Researcher: The target is the ribonuclease P protein component from Flavobacteriales: MPETPSFSFSKSERLKSKKLIEATFAAGQKFKAWPLVAKSMEAELPDDVRCQTLVSVSKRSFKRAVDRNRIKRLMREAWRLHKHTAYAALQKHEKQRALVLIYVGKELPTFEGMQASMQTLIAKMIEALEAPEPPQADPQNHG

The starting antibody Fv, with each chain numbered sequentially and prefixed H: or L: (target residues go unprefixed), is: VH: QITLKESGPTLVKPTQTLTLTCTVSGFDLTKYIFHWIRQPPGKALEWLGVIGMFGYPYYNAAFMSRLTITKDNSKNQVVLTMNNMDPVDTATYYCAREGGQIYAFLYWGQGTLVTVSS VL: DIQMTQSPSSLSASVGDRVTITCKASQDIEDDLAWYQQKPGKAPKLLIYDASTRVTGVPDRFSGSGYGTDFTFTISSLQPEDIATYFCQQYFDPPQTFGQGTKLEIK

Predicted structure:
């Protein structure tokens, strides 16, 4: 019977490997839904784990740790509430991913905006697991 | 075929409110991100703001006090409202859409010239 | 805000010439840079995204390169239909910002 998606964010779902974090920042596939950026990379994870996630806040705009920690809490809460669709897509395609979520905004976010951007990022990541939409060029001439 | 088309008034008096509508067809409005961009005559393009897939807008700080972007999925429309127009706001206004995995502006409307004068 | 400085502001060249236009970003934008073509009275047309990737259907005489702050757009052999204004745009960080454009004319 399908259940309501789990909203927990356990230790096994958290990305902690320093080597994998650095690789993901450097070479991960980039997704954007301002003020969020995601970097995502294939990873070998425990069999029952679809994704390991780290949240990060750009120090460029937020010098105080209190502000960065508040933003990180909002990011984790938004991820927790919406991650199930990403997990379902990863399960369907038999994929495991390391994921870094980065806040690049210049102002403190609202939770409503954070959720909307998180959902958009997830939608883009799911689309990329399938086939990317082919770009369409406009006609060169005007008739 | 993917199309975007801006519509609205071409002449606005100073202090009045501008409302422009971008009508889209050929794709599912709910799956894409839309931007408003303007081009003053002879000048560089200026980004005004964006509305995400789930209807949450973000604005260029330079305009955010006067700018509202909304999305009506049932009408296939993205709407720009800009209060307190001034002659310096004279420009061609464009709506634009990102690609699914292309974050630059892949599809543009034809643009509509809005002149702000007494 | 990230400033995009484009050069030259105008350029006159003959059919068949190699044309080069540059953009410089005021900070590192990685490869989040696009090049557009705009003909008079028309909307911009995206040619290049992610600094070097051509949009499907764009002729291969158009190319782009660069990473970080310095970017180059090239038309390898200018054609008569390439008369337009060309400009760059960064999408690394809002507000997205545009170069002022290079008006390209045929001699």
């Amino acid at each position: 019977m399908p259940e309501t998606p789990s909203f927990s964010f356990s230790k096994s779902e958290r990305l902690k490997s320093k080597k994998l974090i650095e690789a993901t920042f450097a070479a991960g596939q980039k997704f954007k839904a301002w003020p969020l950026v995601a970097k995502s990379m294939e990873a070998e994870l425990p069999d029952d784990v679809r994704c390991q996630t780290l949240v990060s806040v750009s120090k460029r705009s937020f010098k105080r740790a209190v502000d960065r920690n508040r933003i990180k809490r909002l990011m984790r809460e938004a991820w927790r509430l919406h991650k199930h669709t990403a997990y379902a897509a990863l399960q369907k395609h038999e994929k495991q991913r390391a994921l870094v979520l980065i806040y690049v905004g210049k102002e403190l976010p609202t939770f409503e905006g954070m959720q909307a951007s998180m959902q958009t990022l997830i939608a883009k990541m799911i689309e990329a697991l399938e086939a990317p939409e082919p770009p369409q060029a406009d006609p060169q001439n005007h008739g | 075929q993917i199309t975007l088309k801006e519509s609205g008034p071409t002449l606005v008096k100073p202090t009045q409110t501008l409302t422009l509508t971008c009508t889209v067809s050929g794709f599912d409005l709910t799956k894409y991100i839309f931007h408003w961009i303007r081009q003053p005559p002879g000048k560089a393009l200026e980004w005004l703001g964006v509305i995400g897939m789930f209807g949450y807008p973000y604005y260029n700080a330079a305009f955010m006090s006067r700018l509202t972007i909304t999305k009506d999925n049932s009408k296939n429309q993205v709407v720009l409202t800009m209060n307190n127009m001034d002659p310096v706001d004279t420009a061609t206004y464009y709506c634009a859409r990102e690609g699914g995995q292309i974050y630059a502006f892949l599809y543009w409307g034809q643009g509509t010239l809005v002149t702000v004068s007494s | 805000d990230i400033q995009m400085t484009q050069s030259p502001s105008s350029l006159s060249a003959s059919v068949g010439d190699r044309v080069t236009i540059t953009c410089k970003a005021s900070q590192d934008i990685e490869d989040d840079l696009a090049w557009y073509q705009q003909k008079p009275g028309k909307a911009p047309k995206l040619l290049i995204y992610d600094a070097s990737t051509r949009v499907t259907g764009v002729p291969d005489r158009f190319s782009g390169s660069g990473y970080g702050t310095d970017f180059t757009f090239t038309i390898s052999s200018l054609q008569p239909e390439d008369i337009a204004t060309y400009f760059c745009q960064q999408y690394f960080d809002p507000p997205q910002t545009f170069g002022q454009g290079t008006k390209l004319e045929i001699k």

All structures and binding outcomes here are computed predictions, not measurements.

What does L:T56S do? The threonine, in CDR-L2, only grazes A137.

Modeller: Predicted affinity is essentially unchanged, so the starting design remains the incumbent. Serine merely brushes N141, suggesting a peripheral position.

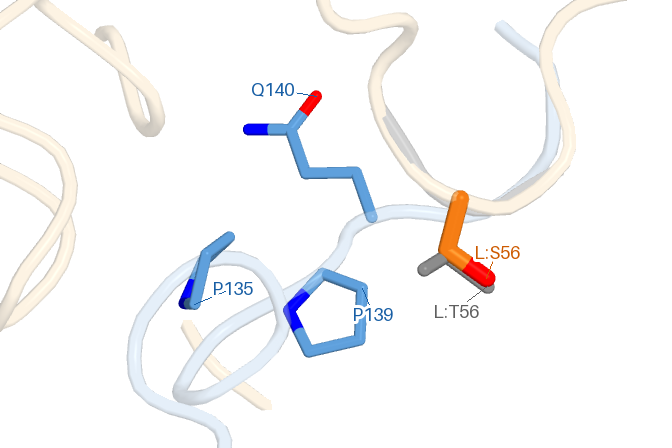
L:T56S near P135, P139 and Q140, with the old side chain gray, the new one orange and target residues blue. Only one of the repeated predictions is pictured each time, with dashes for its possible hydrogen bonds; a bond that most other predictions lack is treated as absent in the text.

Researcher: L:E30, in CDR-L1, forms a salt bridge with K30. What about L:E30Q?

Modeller: The calculation strongly disfavors it. Glutamine finds no lasting contact, the binder shifts, and hydrogen bonds from H:Y56 to T110 and H:Y58 to G113 disappear. Negative charge near K30 probably helps anchor the pose.

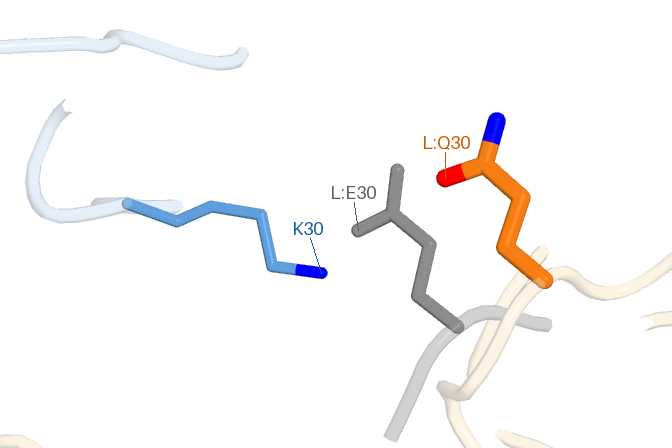
L:E30Q beside K30.

Researcher: Next is H:M53P+H:Y58H, in CDR-H2. The methionine rests against T120 and K124, while the tyrosine contacts W34 and P35 and hydrogen-bonds to S117 and the G113 backbone.

Modeller: Predicted affinity decreases sharply, and no reliable pose emerges. Proline may distort the loop, or histidine may lack tyrosine's reach.

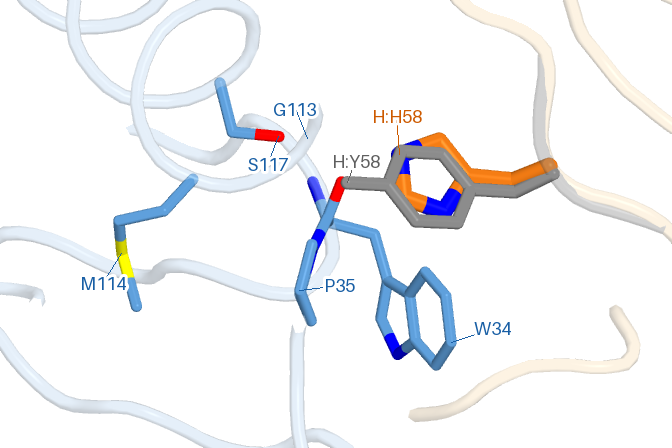
H:Y58H overlaid on the earlier pose, with W34, P35, G113 and S117.

Researcher: And L:E30D+L:D93S? These residues form salt bridges with K30 and R60, respectively.

Modeller: That mutant is far inferior by the score and cannot be placed with confidence. Shortening one acid and removing the other plausibly weakens pairing with these basic residues.

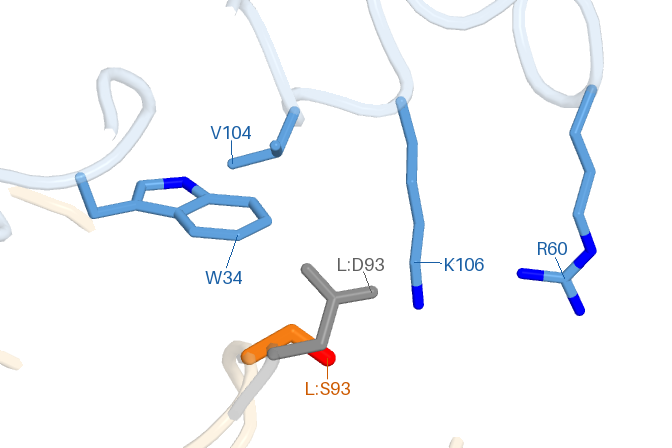
L:D93S with W34, R60, V104 and K106.

Researcher: H:F54 lies against Q119 and T120, and H:E98 pairs with K124. How does H:F54H+H:E98D fare?

Modeller: It is predicted to diminish binding greatly. The pose is uncertain, and either the more polar ring or the shorter acid could be responsible.

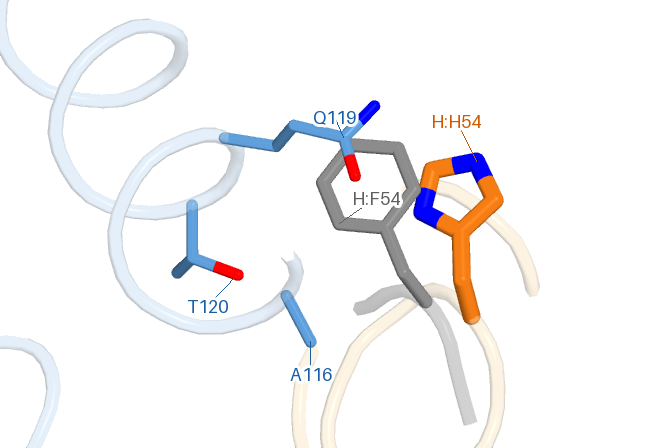
H:F54H overlaid on the earlier pose, with A116, Q119 and T120.

Researcher: What of H:G100S+L:T56D? The CDR-H3 glycine skims K124 and E127, and the threonine skims A137.

Modeller: It ties with the incumbent and is not kept. Serine hydrogen-bonds to E127 and contacts E133, aspartate meets P135, and L:D31 gains a salt bridge to K30. Added contacts need not bring a net gain.

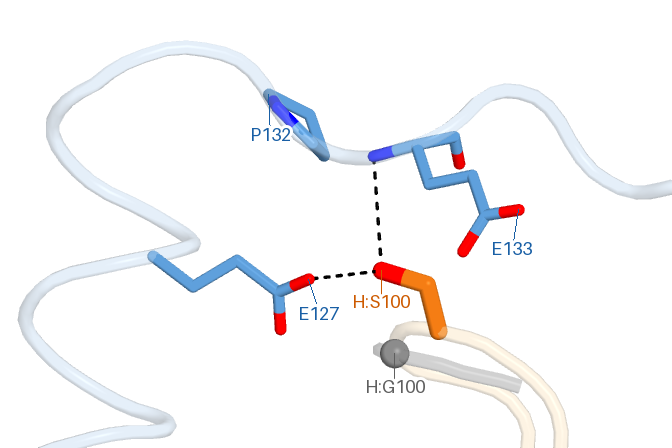
H:G100S near E127, P132 and E133.

Researcher: Consider H:Y56R+L:F92Q. The tyrosine hydrogen-bonds to T110 and lies along E112, G113 and A116. The CDR-L3 phenylalanine hardly reaches K32 and R60.

Modeller: The calculation favors this mutant, which becomes the incumbent. Arginine retains T110 and G113, while glutamine grazes K32 and W34. L:D31 gains a salt bridge to K30, but H:Y58 loses its P35 contact and its bonds to G113 and S117. Arginine might suit the nearby acidic E112, though the contacts give no clear explanation and neither substitution is isolated.

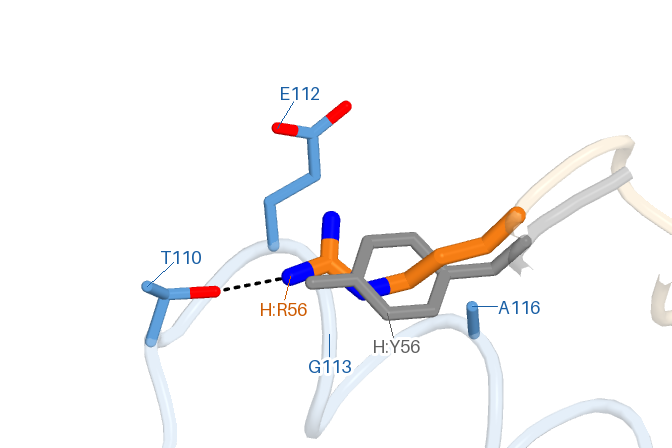
H:Y56R with T110, E112, G113 and A116.

Researcher: H:F54 now sits against A116, Q119 and T120. What does H:F54Y do?

Modeller: Predicted binding stays about level, and phenylalanine is retained. The pose shifts, with tyrosine contacting only Q119. The hydroxyl seems tolerated without being useful.

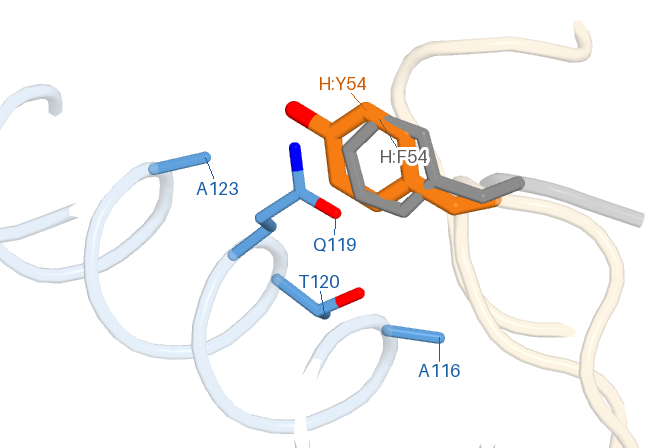
H:F54Y beside A116, Q119, T120 and A123.

Researcher: And H:F54L+L:D31Y, changing that same phenylalanine and the aspartate paired with K30?

Modeller: Predicted affinity decreases. Leucine reaches only Q119, tyrosine leans on K30 without a salt bridge, and H:Q101 loses its bond to E127. Losing the charge, the ring at H:54, or both could explain it.

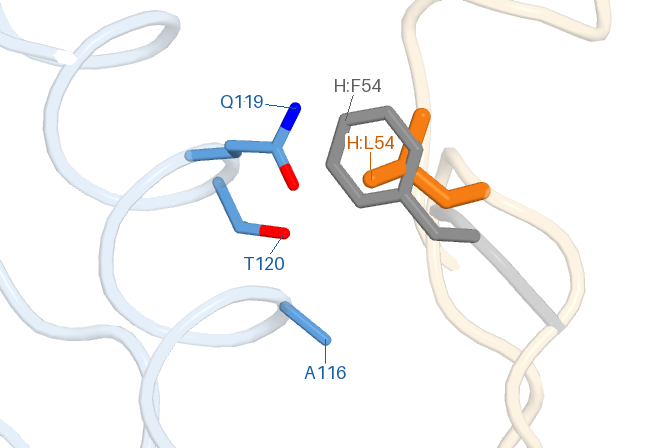
H:F54L with A116, Q119 and T120.

Researcher: L:P94, in CDR-L3, rests on W34. What happens with L:P94V?

Modeller: It is predicted to boost binding and is carried forward. Valine keeps the W34 contact and adds a backbone hydrogen bond to K106. Elsewhere, H:Y58 regains P35, and K124 trades its H:E98 salt bridge for a bond to the H:G100 backbone. Valine probably relaxes proline's backbone constraint while preserving hydrophobic packing.

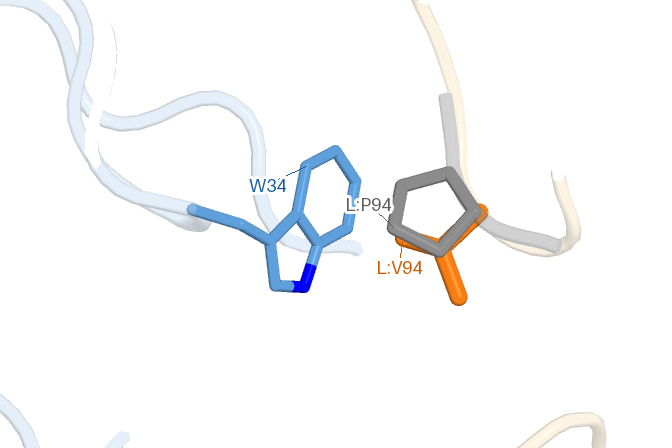
L:P94V against W34.

Researcher: Take H:F54W+L:D93E. The phenylalanine still covers A116, Q119 and T120, and the CDR-L3 aspartate now pairs with K106.

Modeller: The calculation heavily disfavors the pair. Glutamate keeps the K106 salt bridge, but tryptophan only skims A116 and T120. The binder shifts, L:E30 pairs with K39, and H:G100 loses its bond to K124. The bulkier ring or the longer acid may push the interface out of register.

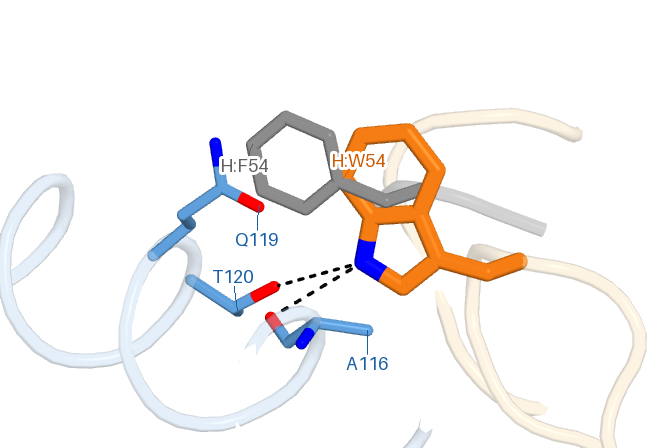
H:F54W with A116, Q119 and T120.

Researcher: How about H:R56H+H:F105L? The arginine now contacts G113, and the CDR-H3 phenylalanine has no persistent target contact.

Modeller: This mutant is superior by the score and takes over as incumbent. Histidine touches G113 and A116, while leucine also lacks a stable target partner. A compact ring may fit this helix surface better, or leucine may adjust the loop indirectly. Their effects cannot be separated.

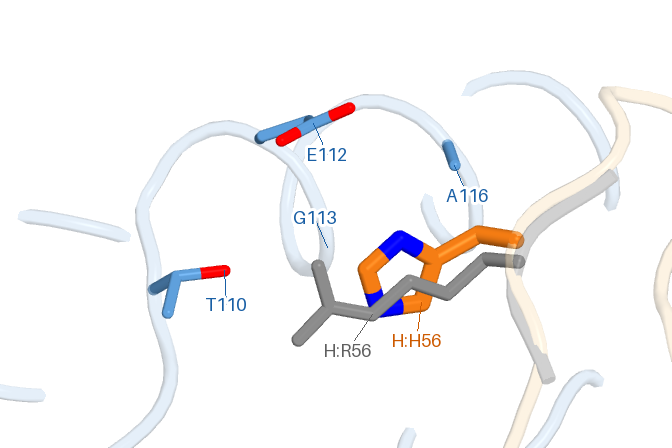
H:R56H with T110, E112, G113 and A116.

Researcher: What follows from H:G99D+H:Q101W, in CDR-H3? The glycine just brushes K124. The glutamine rests on F31 and hydrogen-bonds to E127 and the K124 backbone.

Modeller: Predicted affinity falls steeply. The binder docks differently, with tryptophan against S58, R60, S61 and V104, and aspartate grazing R60. The altered loop probably no longer fits its former site.

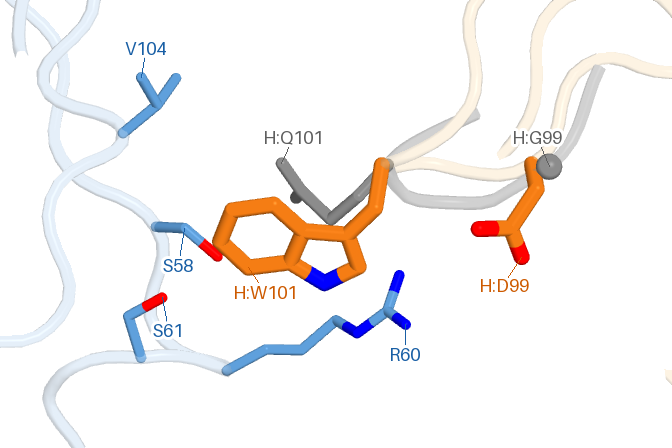
H:G99D+H:Q101W with S58, R60, S61 and V104, the old binder overlaid on the mutant's pose.

Researcher: And H:F54N+H:Q101W, replacing that glutamine and the ring on A116, Q119 and T120?

Modeller: By the score it is far inferior. Asparagine touches A116 and bonds to Q119, while tryptophan spreads over F31, K124, E127, A128 and P134 and bonds to the A131 backbone. In the shifted pose, H:E98 regains K124 and H:I102 meets P134, but H:M53 and H:G100 lose K124, and H:Y103 loses F31. The new contacts apparently cannot replace the original packing and glutamine's hydrogen bonds.

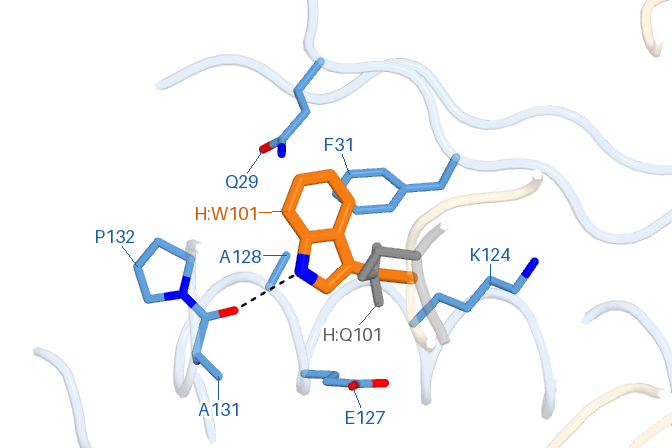
H:Q101W with F31, K124, E127, A128 and A131.

Researcher: H:H56 lies on G113 and A116, and L:D93 pairs with K106. What does H:H56Y+L:D93S give?

Modeller: It is predicted to diminish binding severely. The binder adopts another pose, with tyrosine on K18, K19 and E22 and serine on Q29. Since tyrosine fits the original site in the starting design, the lost acid is the likelier cause, though it is not isolated.

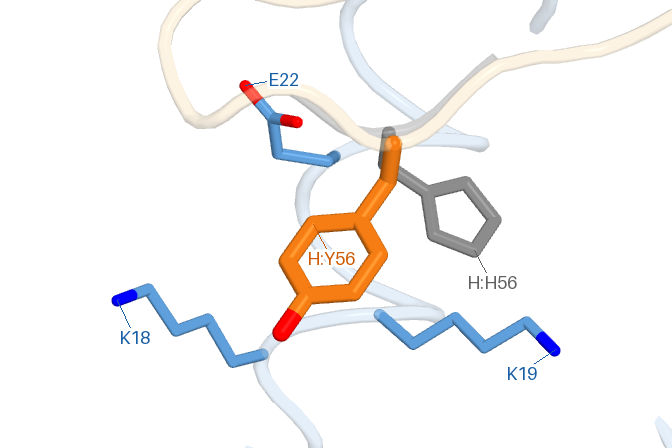
H:H56Y with K18, K19 and E22, the old binder overlaid on the mutant's pose.

Researcher: What about H:E98D+H:Y103Q? The glutamate now scarcely reaches K124, and the CDR-H3 tyrosine sits against F31, K32 and K124.

Modeller: This pair is strongly disfavored by the calculation. Aspartate pairs with K124, and glutamine contacts F31 and K32 while bonding to K124 and the K32 backbone. The pose shifts, adding contacts with A33, T120 and A128, but H:G100 and H:Q101 lose their bonds to K124. Polar contacts may substitute poorly for the aromatic ring, although the shorter acid could contribute.

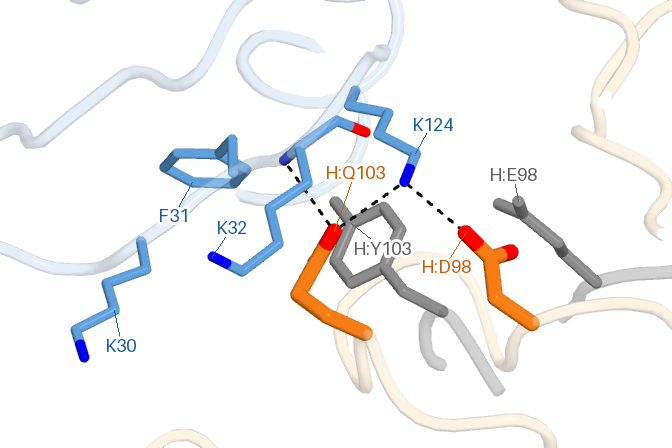
H:E98D+H:Y103Q with K30, F31, K32 and K124.

Researcher: Which design ranks highest overall?

Modeller: The incumbent, carrying H:Y56H+H:F105L+L:F92Q+L:P94V relative to the start, has far better predicted binding and a confidently modelled interface: VH: QITLKESGPTLVKPTQTLTLTCTVSGFDLTKYIFHWIRQPPGKALEWLGVIGMFGHPYYNAAFMSRLTITKDNSKNQVVLTMNNMDPVDTATYYCAREGGQIYALLYWGQGTLVTVSS VL: DIQMTQSPSSLSASVGDRVTITCKASQDIEDDLAWYQQKPGKAPKLLIYDASTRVTGVPDRFSGSGYGTDFTFTISSLQPEDIATYFCQQYQDVPQTFGQGTKLEIK

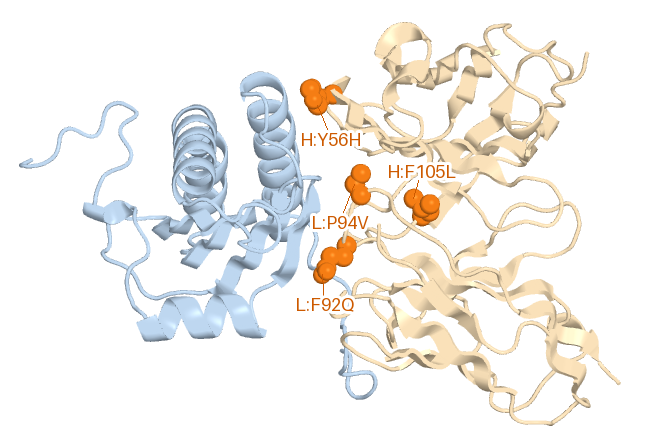
The final complex, with the target pale blue, the binder pale orange and side chains that differ from the start as orange spheres.

Researcher: What does this target want from a binder?

Modeller: The predictions favor light-chain acids facing the target's lysines: L:D31 and L:D32 at K30, L:D32 also at K32, and L:D93 at K106. L:E30 matters in the starting design, although its salt bridge is absent from the final one. The L:Y91 backbone bonds to K32, and valine is preferred to proline at L:94, against W34.

On the heavy chain, they favor hydrophobic packing from H:I33, H:M53 and H:F54 around T120, with tyrosine tolerated at H:54. Aromatic H:Y58 covers W34 and P35, and H:Y103 covers F31, K32 and K124, while H:Q101 supplies hydrogen bonds to K124 and E127. H:H56, H:L105 and L:Q92 are supported only as parts of paired substitutions.

The calculations argue against neutralizing the light-chain acids, placing tryptophan at H:54 or H:101, or exchanging the packing residues at H:53, H:54, H:58 and H:103 for proline or smaller polar side chains, though most of that evidence also comes from pairs.